Antibody Fv design against diaminopimelate epimerase from Bacillaceae

Target sequence, possibly a single domain of the enzyme: MSEDYAFRFHIKDSYPIDKPETKEAVVFTKIKTKAGDILFEGDVRVHVTSIGIFPVVKDIASAVSNKSLRQLLTAEVKRYVRPHRNFL

Starting Fv, with VH and VL each numbered sequentially: VH: QVQLVQSGAEVKETGESLNISCKVSGNVTNVDQISWVRQMPGNGLEWMGRIKIFNSETNYRPSFQGHVTISADKSTSTAYLQWRSLKASDTAMYYCARKSDYDDEETWHNEYVFIWGQGTMVTVSS VL: EIVMTQSPLTLPVTPGAPASISCRSSQSLLDSDGYNYLDWYLQKPGQSPQLLIYLASNRASGVPDRFSGSGSGTDFTLKISRVEAEDVGVYYCMQTYSNLDFGQGTRLEIK

This is the structural model for those sequences.
């Protein structure tokens, strides 16, 4: 069992993009360990559609290198964006 | 900590104009929306409309379209609710509300919330 | 515009007893993403409303676990497993599927 992480998110911007019924949300993201070390602080783009919420894979990969942390970050940013979806 | 601070209570007569305000503490982005909610005496909450502060894009409940004006000033992070001619039926408590990130450093975990202003009581006598 | 209908409109409850509040919407709040866009609020006497439940069943931070939300589509329920004196106030369901619409409110009273 590896170290637990904490996440903070804030939607900075949202705009339609050149895909049908898709908005791009710019999500400021901070990731820290339980010990308090900041692992990432920056923007992650998230594509918001009527059928789902899709973090931009390139931005996830750039944020963290560890595969299991990438999966966790993907899940956490989707969970954060979901209740905001209809207010973007 | 984000807060919404509304202007003070108003006592007005039928036919007068009125402008009430809702000031947002903190920085405003293009995703910041302010909703106005009416609560008539002894009654429930009623959504009136919303505005995106950054670009003034508005959306009204149809029953309020043309009866009130919602506006904003992004330089002061303030939303407004305006009447050109008040009616006695406009007597109500008016709230502004905004979705926000919960900013509790101890939890370090964003929560979906709506943050509500303290309310502005408007009394219109005939 | 989605009509939200709550029942009962007044709910007298003995302290320690359970309470249940129903909310029905005029159209489904379940979207193609599998989520129900329905929130519950409490307005205590003299206060602004506060969020209890979002997306039908998720408790907001700091909300006691005696509060729970359930339901899907057009029928939703807020339950309080053991009512306490501090729970007095008016409970609203609110849809977030398209714009916002509130139910009429349910006034919870201690009898």
């Amino acid at each position: 069992m590896s170290e637990d992480y904490a996440f903070r998110f804030h939607i900075k911007d949202s705009y339609p993009i050149d895909k049908p019924e898709t908005k791009e949300a710019v999500v400021f993201t901070k990731i820290k360990t339980k010990a308090g070390d900041i692992l990432f602080e920056g923007d992650v783009r998230v594509h918001v559609t009527s059928i789902g919420i899709f973090p931009v894979v390139k931005d996830i990969a750039s944020a963290v290198s560890n595969k299991s942390l990438r999966q966790l970050l993907t899940a956490e940013v989707k969970r954060y964006v979901r209740p905001h979806r209809n207010f973007l | 900590q984000v807060q919404l601070v509304q202007s003070g209570a108003e006592v007005k007569e039928t036919g007068e104009s009125l402008n009430i305000s809702c000031k947002v503490s903190g920085n405003v982005t293009n995703v910041d929306q302010i909703s106005w909610v009416r609560q008539m005496p002894g009654n429930g909450l009623e959504w009136m409309g919303r505005i995106k502060i950054f670009n003034s894009e508005t959306n009204y409940r149809p029953s309020f379209q043309g009866h009130v004006t919602i506006s904003a000033d992004k330089s002061t992070s303030t939303a407004y609710l305006q009447w050109r001619s008040l009616k006695a039926s406009d007597t109500a408590m008016y709230y502004c509300a905004r979705k926000s990130d919960y900013d509790d450093e101890e939890t370090w975990h964003n929560e979906y919330v709506f943050i509500w202003g303290q309310g502005t009581m408007v009394t219109v006598s005939s | 515009e989605i009509v939200m209908t709550q029942s009962p409109l007044t709910l007298p409850v003995t302290p320690g007893a359970p309470a249940s509040i129903s909310c029905r919407s005029s159209q489904s709040l379940l979207d193609s993403d599998g989520y129900n866009y329905l929130d519950w609020y409490l307005q205590k006497p003299g206060q602004s409303p506060q969020l209890l439940i979002y997306l039908a069943s998720n408790r907001a931070s700091g909300v006691p676990d005696r509060f729970s939300g359930s339901g899907s589509g057009t029928d939703f329920t807020l339950k309080i497993s053991r009512v306490e004196a501090e729970d007095v106030g008016v409970y609203y369901c609110m849809q977030t599927y398209s714009n916002l619409d509130f139910g009429q409110g349910t006034r919870l009273e201690i009898k």

All the structures and outcomes described here are predicted by computation, and none has been measured.

Q: VL framework residue Y54 rests against P83 in a target helix. Does the Y54R mutant gain or lose predicted affinity compared with the starting sequence?

A: It loses a great deal, and no reliable bound structure emerges. Arginine probably replaces the ring's fit against proline poorly, and adds positive charge near an already basic helix.

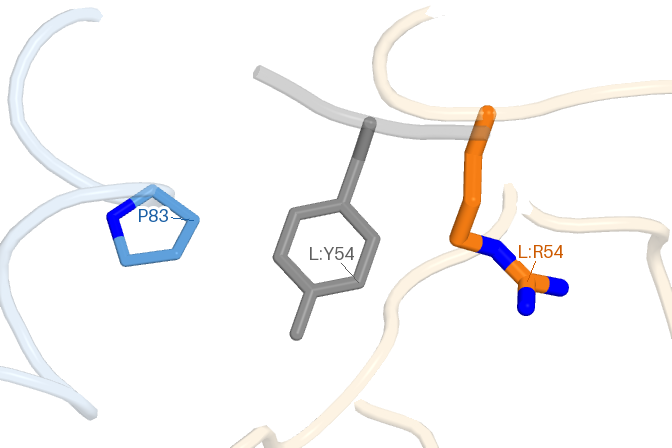
VL Y54R beside target P83, with the old side chain in gray, the new one in orange and the target in blue. Dashes in these pictures mark polar contacts in a single prediction; the description keeps to bonds found in a majority of the models.

Q: VH N110 in CDR-H3 contacts the target's R8, F9 and Y80, hydrogen bonding to the F9 backbone. VL S32 bonds to the target's S50 backbone. With VH N110S and VL S32G, would predicted binding remain the same?

A: No, it would increase, and this mutant becomes the parent sequence. S110 keeps the F9 bond but leaves R8, while G32 only grazes target S50 and I51. These contacts do not explain the gain.

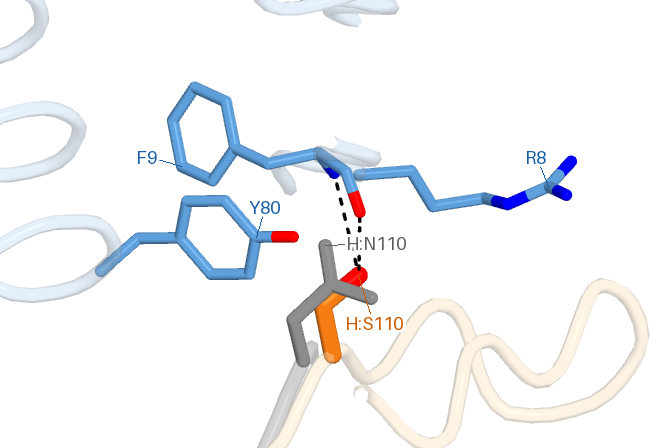
VH N110S with target R8, F9 and Y80.

Q: VL D33 in CDR-L1 forms a salt bridge with target R82. Does D33E compromise predicted binding relative to the parent sequence?

A: No, it is an improvement and is carried forward. E33 bridges to both K78 and R82 of the target, lies against G52 and hydrogen bonds to the I53 backbone. The extra methylene probably lets one carboxylate reach both helix and strand.

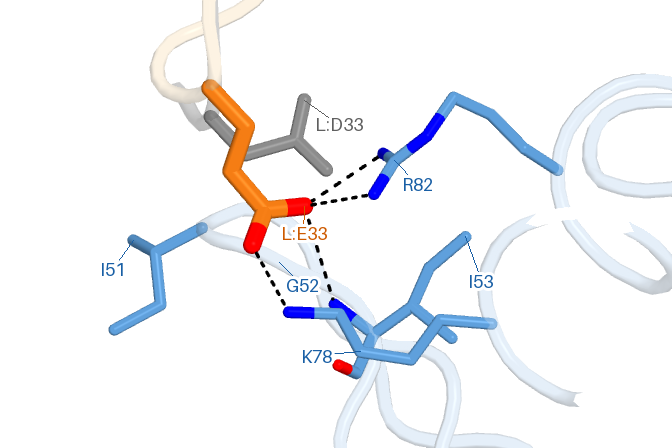
VL D33E with target G52, I53, K78 and R82.

Q: VH S110 touches target F9 and Y80. In CDR-L3, the VL Y97 backbone bonds to target R85, and VL S98 brushes N86. After VH S110N and VL Y97F/S98K, does predicted binding go down?

A: No, it stays about level, and the parent sequence stands. N110 regains target R8, F97 bonds to N86 instead, and K98 finds no lasting partner. Position 97 binds through its backbone, which may make the hydroxyl dispensable.

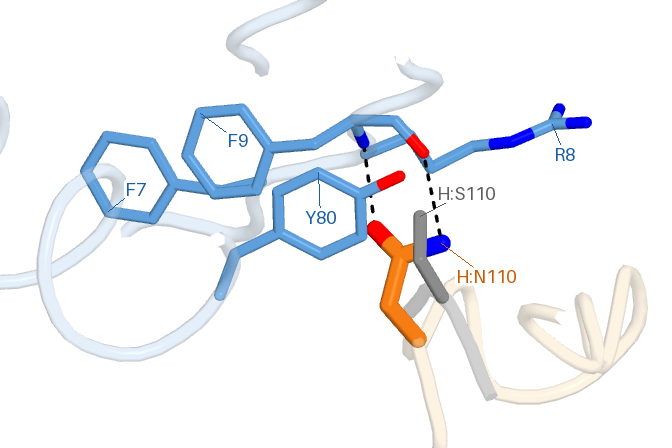
VH S110N with target R8, F9 and Y80.

Q: VH R50 bonds to the target's N86 backbone, VH D101 hydrogen bonds to H10 and Y80, and VH D103 pairs with R8. What is the verdict on VH R50Q/D101S/D103E?

A: It is predicted to be detrimental and is dropped. Q50 disengages, S101 keeps target Y80 but trades H10 for the I11 backbone, and E103 retains the R8 salt bridge. The lost bonds may matter, but no single substitution can be blamed.

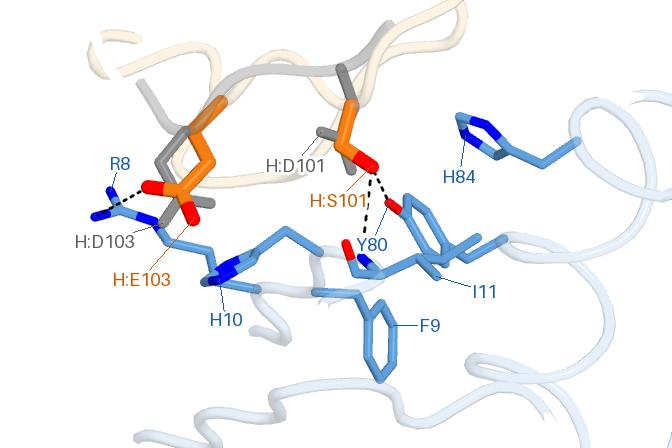
VH D101S/D103E with target R8, H10, I11 and Y80.

Q: VH S110 bonds to the target's F9 backbone and lies against Y80. After S110N alone, how well is the Fv expected to bind?

A: Probably about as well as before, so the parent sequence keeps serine. Asparagine makes the same bond and adds contact with target R8. Either small polar residue seems adequate, which suggests that the earlier paired gain came from VL S32G.

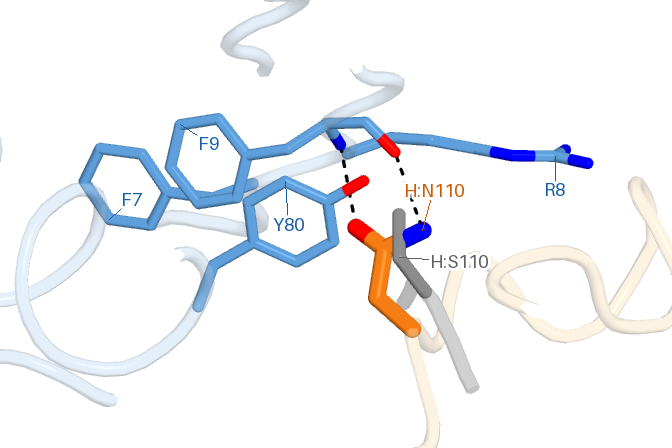
VH S110N beside target R8, F9 and Y80.

Q: VH D103 pairs with target R8, VH S110 bonds to F9, and the VL N99 backbone bonds to N86. Does combining VH D103F/S110N with VL N99G gain or lose predicted affinity?

A: It gains affinity, and all three substitutions enter the parent sequence. F103 lies against target R8 without a salt bridge, while N110 and G99 preserve the existing bonds. An aromatic ring can pair well with arginine, but the glycine could also be responsible.

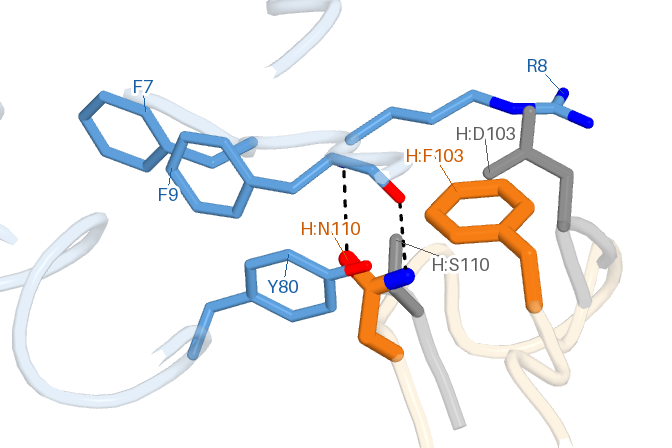
VH D103F/S110N with target R8, F9 and Y80.

Q: VH D101 in CDR-H3 hydrogen bonds to the target's H10, Y80 and I11 backbone. If D101A were the only difference from the parent sequence, would predicted binding remain the same?

A: No, it would decrease sharply, so aspartate stays. Alanine hardly reaches target Y80 and H84. A methyl group cannot hydrogen bond, which probably removes an important link to both strand and helix.

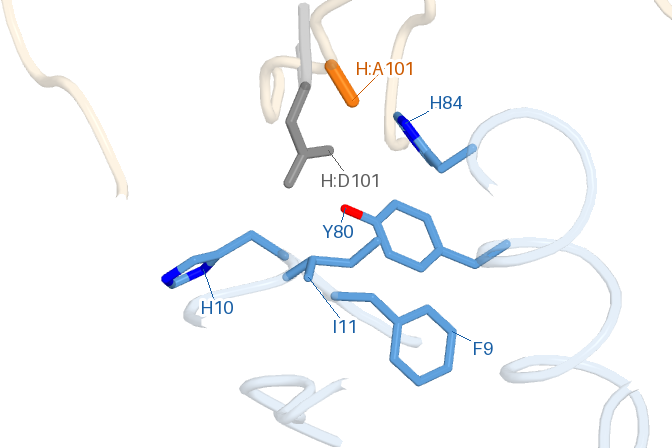
VH D101A with target H10, I11, Y80 and H84.

Q: VH F103 lies against target R8, and the VL Y97 backbone bonds to R85. Does VH F103E with VL Y97F compromise predicted binding?

A: Yes, and the parent sequence is retained. E103 touches target R8 and forms a salt bridge with it, while F97 keeps its backbone bond. Since Y97F appeared in a neutral mutant, losing the ring at 103 is the likelier cause, though it is not isolated.

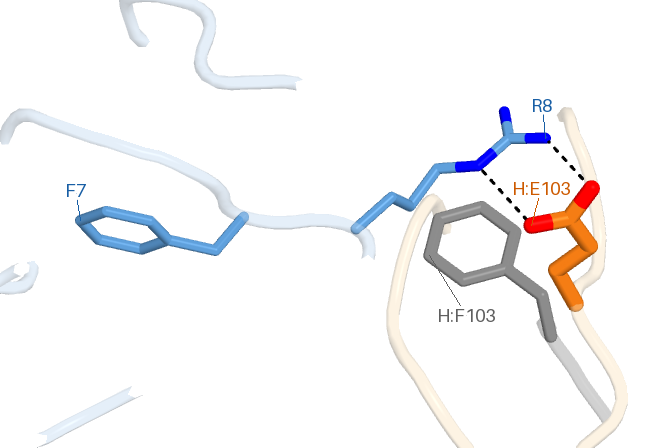
VH F103E with target F7 and R8.

Q: VH S100 grazes target H84, VH N110 contacts F9 and Y80, and VL S98 grazes N86. After VH S100G/N110D and VL S98N, does predicted binding go down?

A: Yes, it goes down, and none is kept. G100 and N98 remain marginal. D110 holds the target's F9 backbone and touches R8 but leaves Y80, while VH E105 loses its salt bridge to R8. The added charge may disturb the loop, as might the glycine.

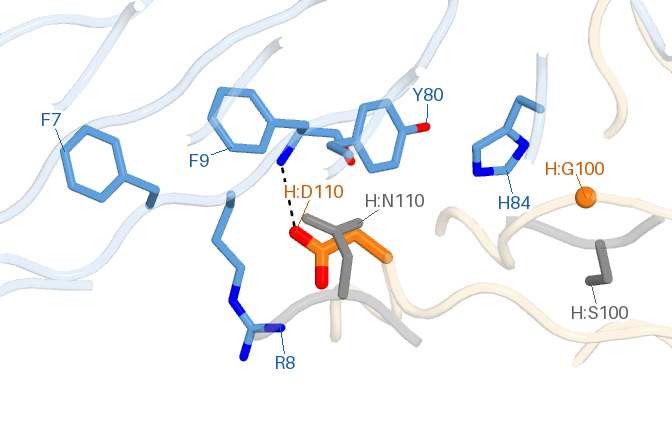
VH S100G/N110D with target R8, F9, Y80 and H84.

Q: VH F103 touches target R8, VH N110 bonds to F9, and VL Y54 covers P83. What is the verdict on VH F103Y/N110V with VL Y54R?

A: It is predicted to be highly detrimental and is discarded. Y103 adds a hydrogen bond to target R8, but V110 loses the F9 bond and R54 makes no stable contact. Y54R was very costly alone and could account for the drop.

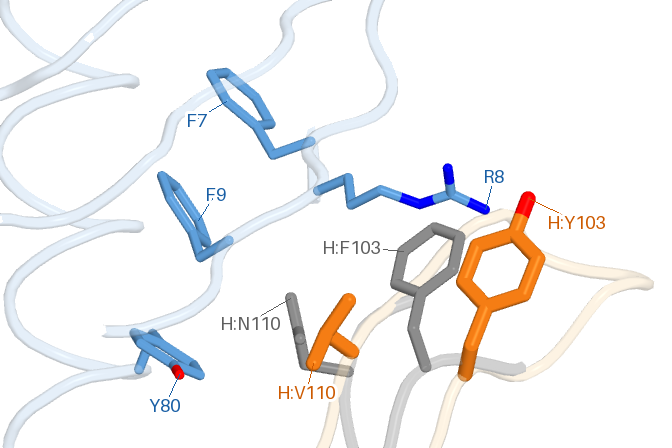
VH F103Y/N110V with target R8, F9 and Y80.

Q: VH D101 links the target's H10, I11 and Y80. After D101S alone, how well is the Fv expected to bind?

A: Probably less well than before, so the parent sequence is unchanged. Serine retains only the bond to target Y80. Its hydroxyl may explain why it suffers less than alanine, but it seems too short to replace aspartate's whole network.

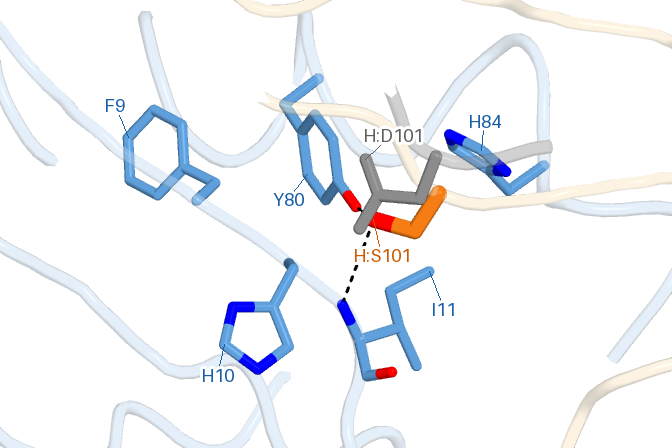
VH D101S with target H10, I11 and Y80.

Q: VH N110 contacts target F9 and Y80, VH F114 touches F87, and VL L55 in CDR-L2 rests on R82 and P83. Does VH N110Q/F114Y with VL L55D gain or lose predicted affinity?

A: It loses heavily and is set aside. Q110 and Y114 preserve their contacts, but D55 disengages and neighbouring VL Y54 also loses target P83. Putting a charge in this nonpolar patch is the leading suspect, although L55D is not tested alone.

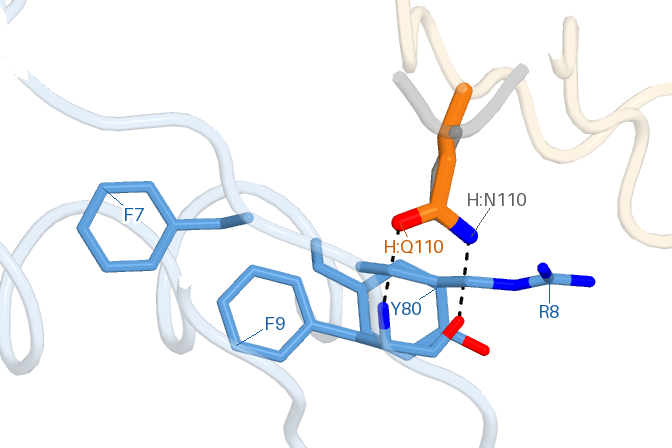
VH N110Q with target F9 and Y80.

Q: VH T29 brushes target K12, while VL E33 engages G52, I53, K78 and R82. With VH T29Y and VL E33G, would predicted binding remain the same?

A: No, it would decrease, and neither is adopted. Y29 reaches target H10, but G33 only skims I51. Losing the salt bridges probably outweighs the new ring contact, consistent with the earlier benefit of D33E.

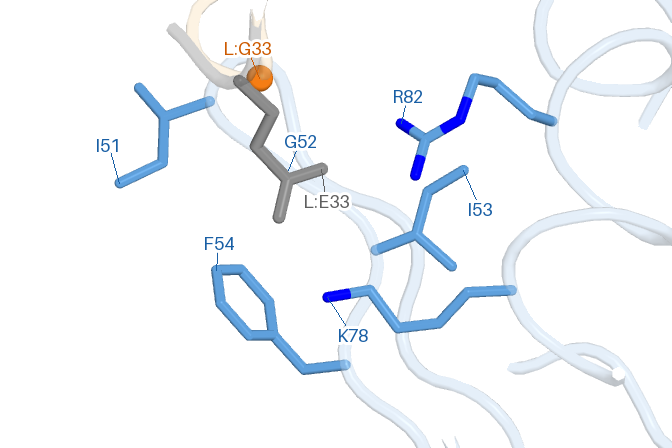
VL E33G with target I51, G52, I53, K78 and R82.

Q: VH D101 bonds to the target's H10, I11 and Y80. Does D101Q compromise predicted binding?

A: No, it roughly matches the parent sequence, which keeps aspartate. Glutamine bonds to target Y80 and the I11 backbone and lies against H10 and H84. Taken with alanine and serine, this suggests that polarity and reach matter more than negative charge.

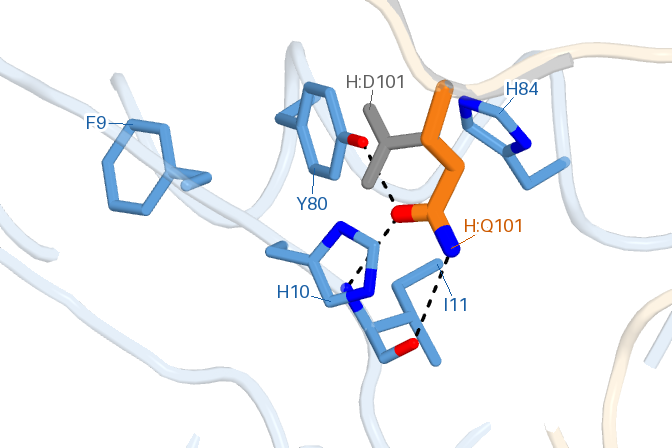
VH D101Q with target H10, I11, Y80 and H84.

Q: VH K99, at the base of CDR-H3, hydrogen bonds to target H84 and touches F87. After K99P, does predicted binding go down?

A: No, it goes up, and proline joins the parent sequence. Only the contact with target F87 remains, so added contacts cannot explain the gain. Proline may stiffen the loop, or removing lysine may ease repulsion from the basic helix.

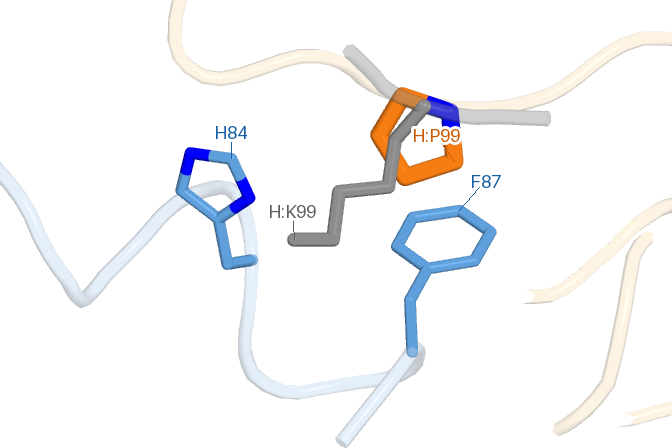
VH K99P with target H84 and F87.

Q: VH P99 sits against target F87. What is the verdict on P99Y?

A: It is predicted to be detrimental, so proline stays. Tyrosine touches target P83, H84 and F87 and bonds to the P83 backbone, yet fares worse. Since it is also uncharged, proline's compactness or rigidity probably matters beyond the removal of lysine's charge.

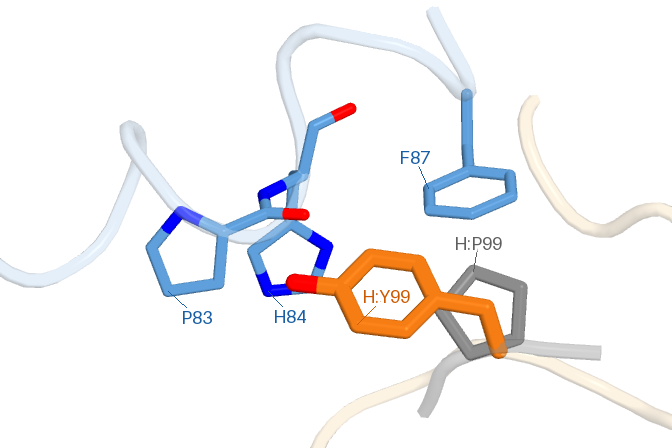
VH P99Y with target P83, H84 and F87.

Q: VH V113 in CDR-H3 has no persistent contact with the target. After V113S, how well is the Fv expected to bind?

A: Probably about as well as before, and valine is retained. Serine makes no contact either, which may explain the tolerance, although adjacent VH Y112 loses its bond to the target's P83 backbone.

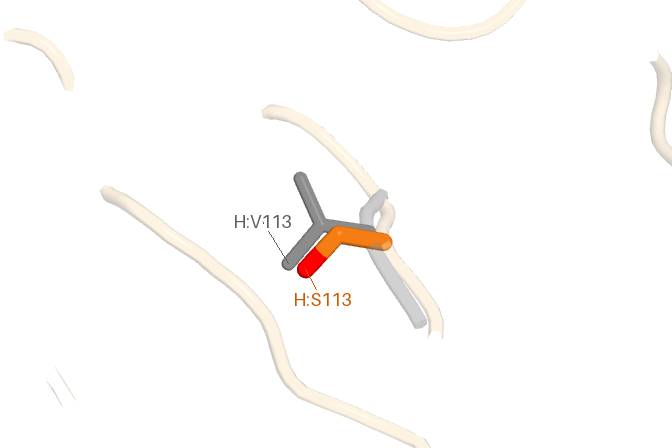
VH V113S, with no target residue close enough to be drawn.

The best design carries VH K99P/D103F and VL S32G/D33E/N99G, with VH 110 back at asparagine, and is predicted to bind far better than the starting Fv.

Its sequence is: VH: QVQLVQSGAEVKETGESLNISCKVSGNVTNVDQISWVRQMPGNGLEWMGRIKIFNSETNYRPSFQGHVTISADKSTSTAYLQWRSLKASDTAMYYCARPSDYFDEETWHNEYVFIWGQGTMVTVSS VL: EIVMTQSPLTLPVTPGAPASISCRSSQSLLDGEGYNYLDWYLQKPGQSPQLLIYLASNRASGVPDRFSGSGSGTDFTLKISRVEAEDVGVYYCMQTYSGLDFGQGTRLEIK

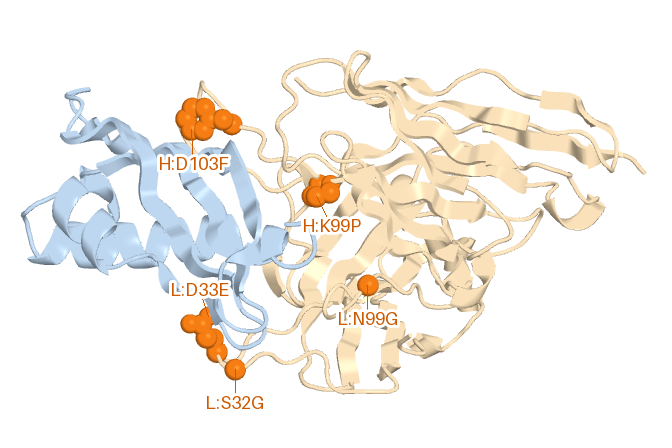
The final complex, with the target in pale blue, the Fv in pale orange and side chains that differ from the start as orange spheres.

Along the target strand from R8 to I11, the predictions favor a polar residue with enough reach at VH 101, aspartate or glutamine, that also bonds to target Y80. Asparagine or serine at VH 110 suits the F9 backbone. Phenylalanine at VH 103 appears preferable to an acid against R8, though that evidence comes from combined substitutions. VH W108 also covers this region but is never varied.

On the target's helix, the predictions favor glutamate at VL 33 to reach K78 and R82, probably with glycine beside it, and the nonpolar surfaces of VL Y54 and L55 over P83. Target F87 is met by proline at VH 99 and the untouched VH Q33 and VL L100, while the CDR-L3 backbone holds R85 and N86.

The models argue against arginine at VL 54, short side chains at VH 101, tyrosine at VH 99 and, less certainly, aspartate at VL 55 or glycine at VL 33. An extra contact or salt bridge does not by itself ensure better predicted binding.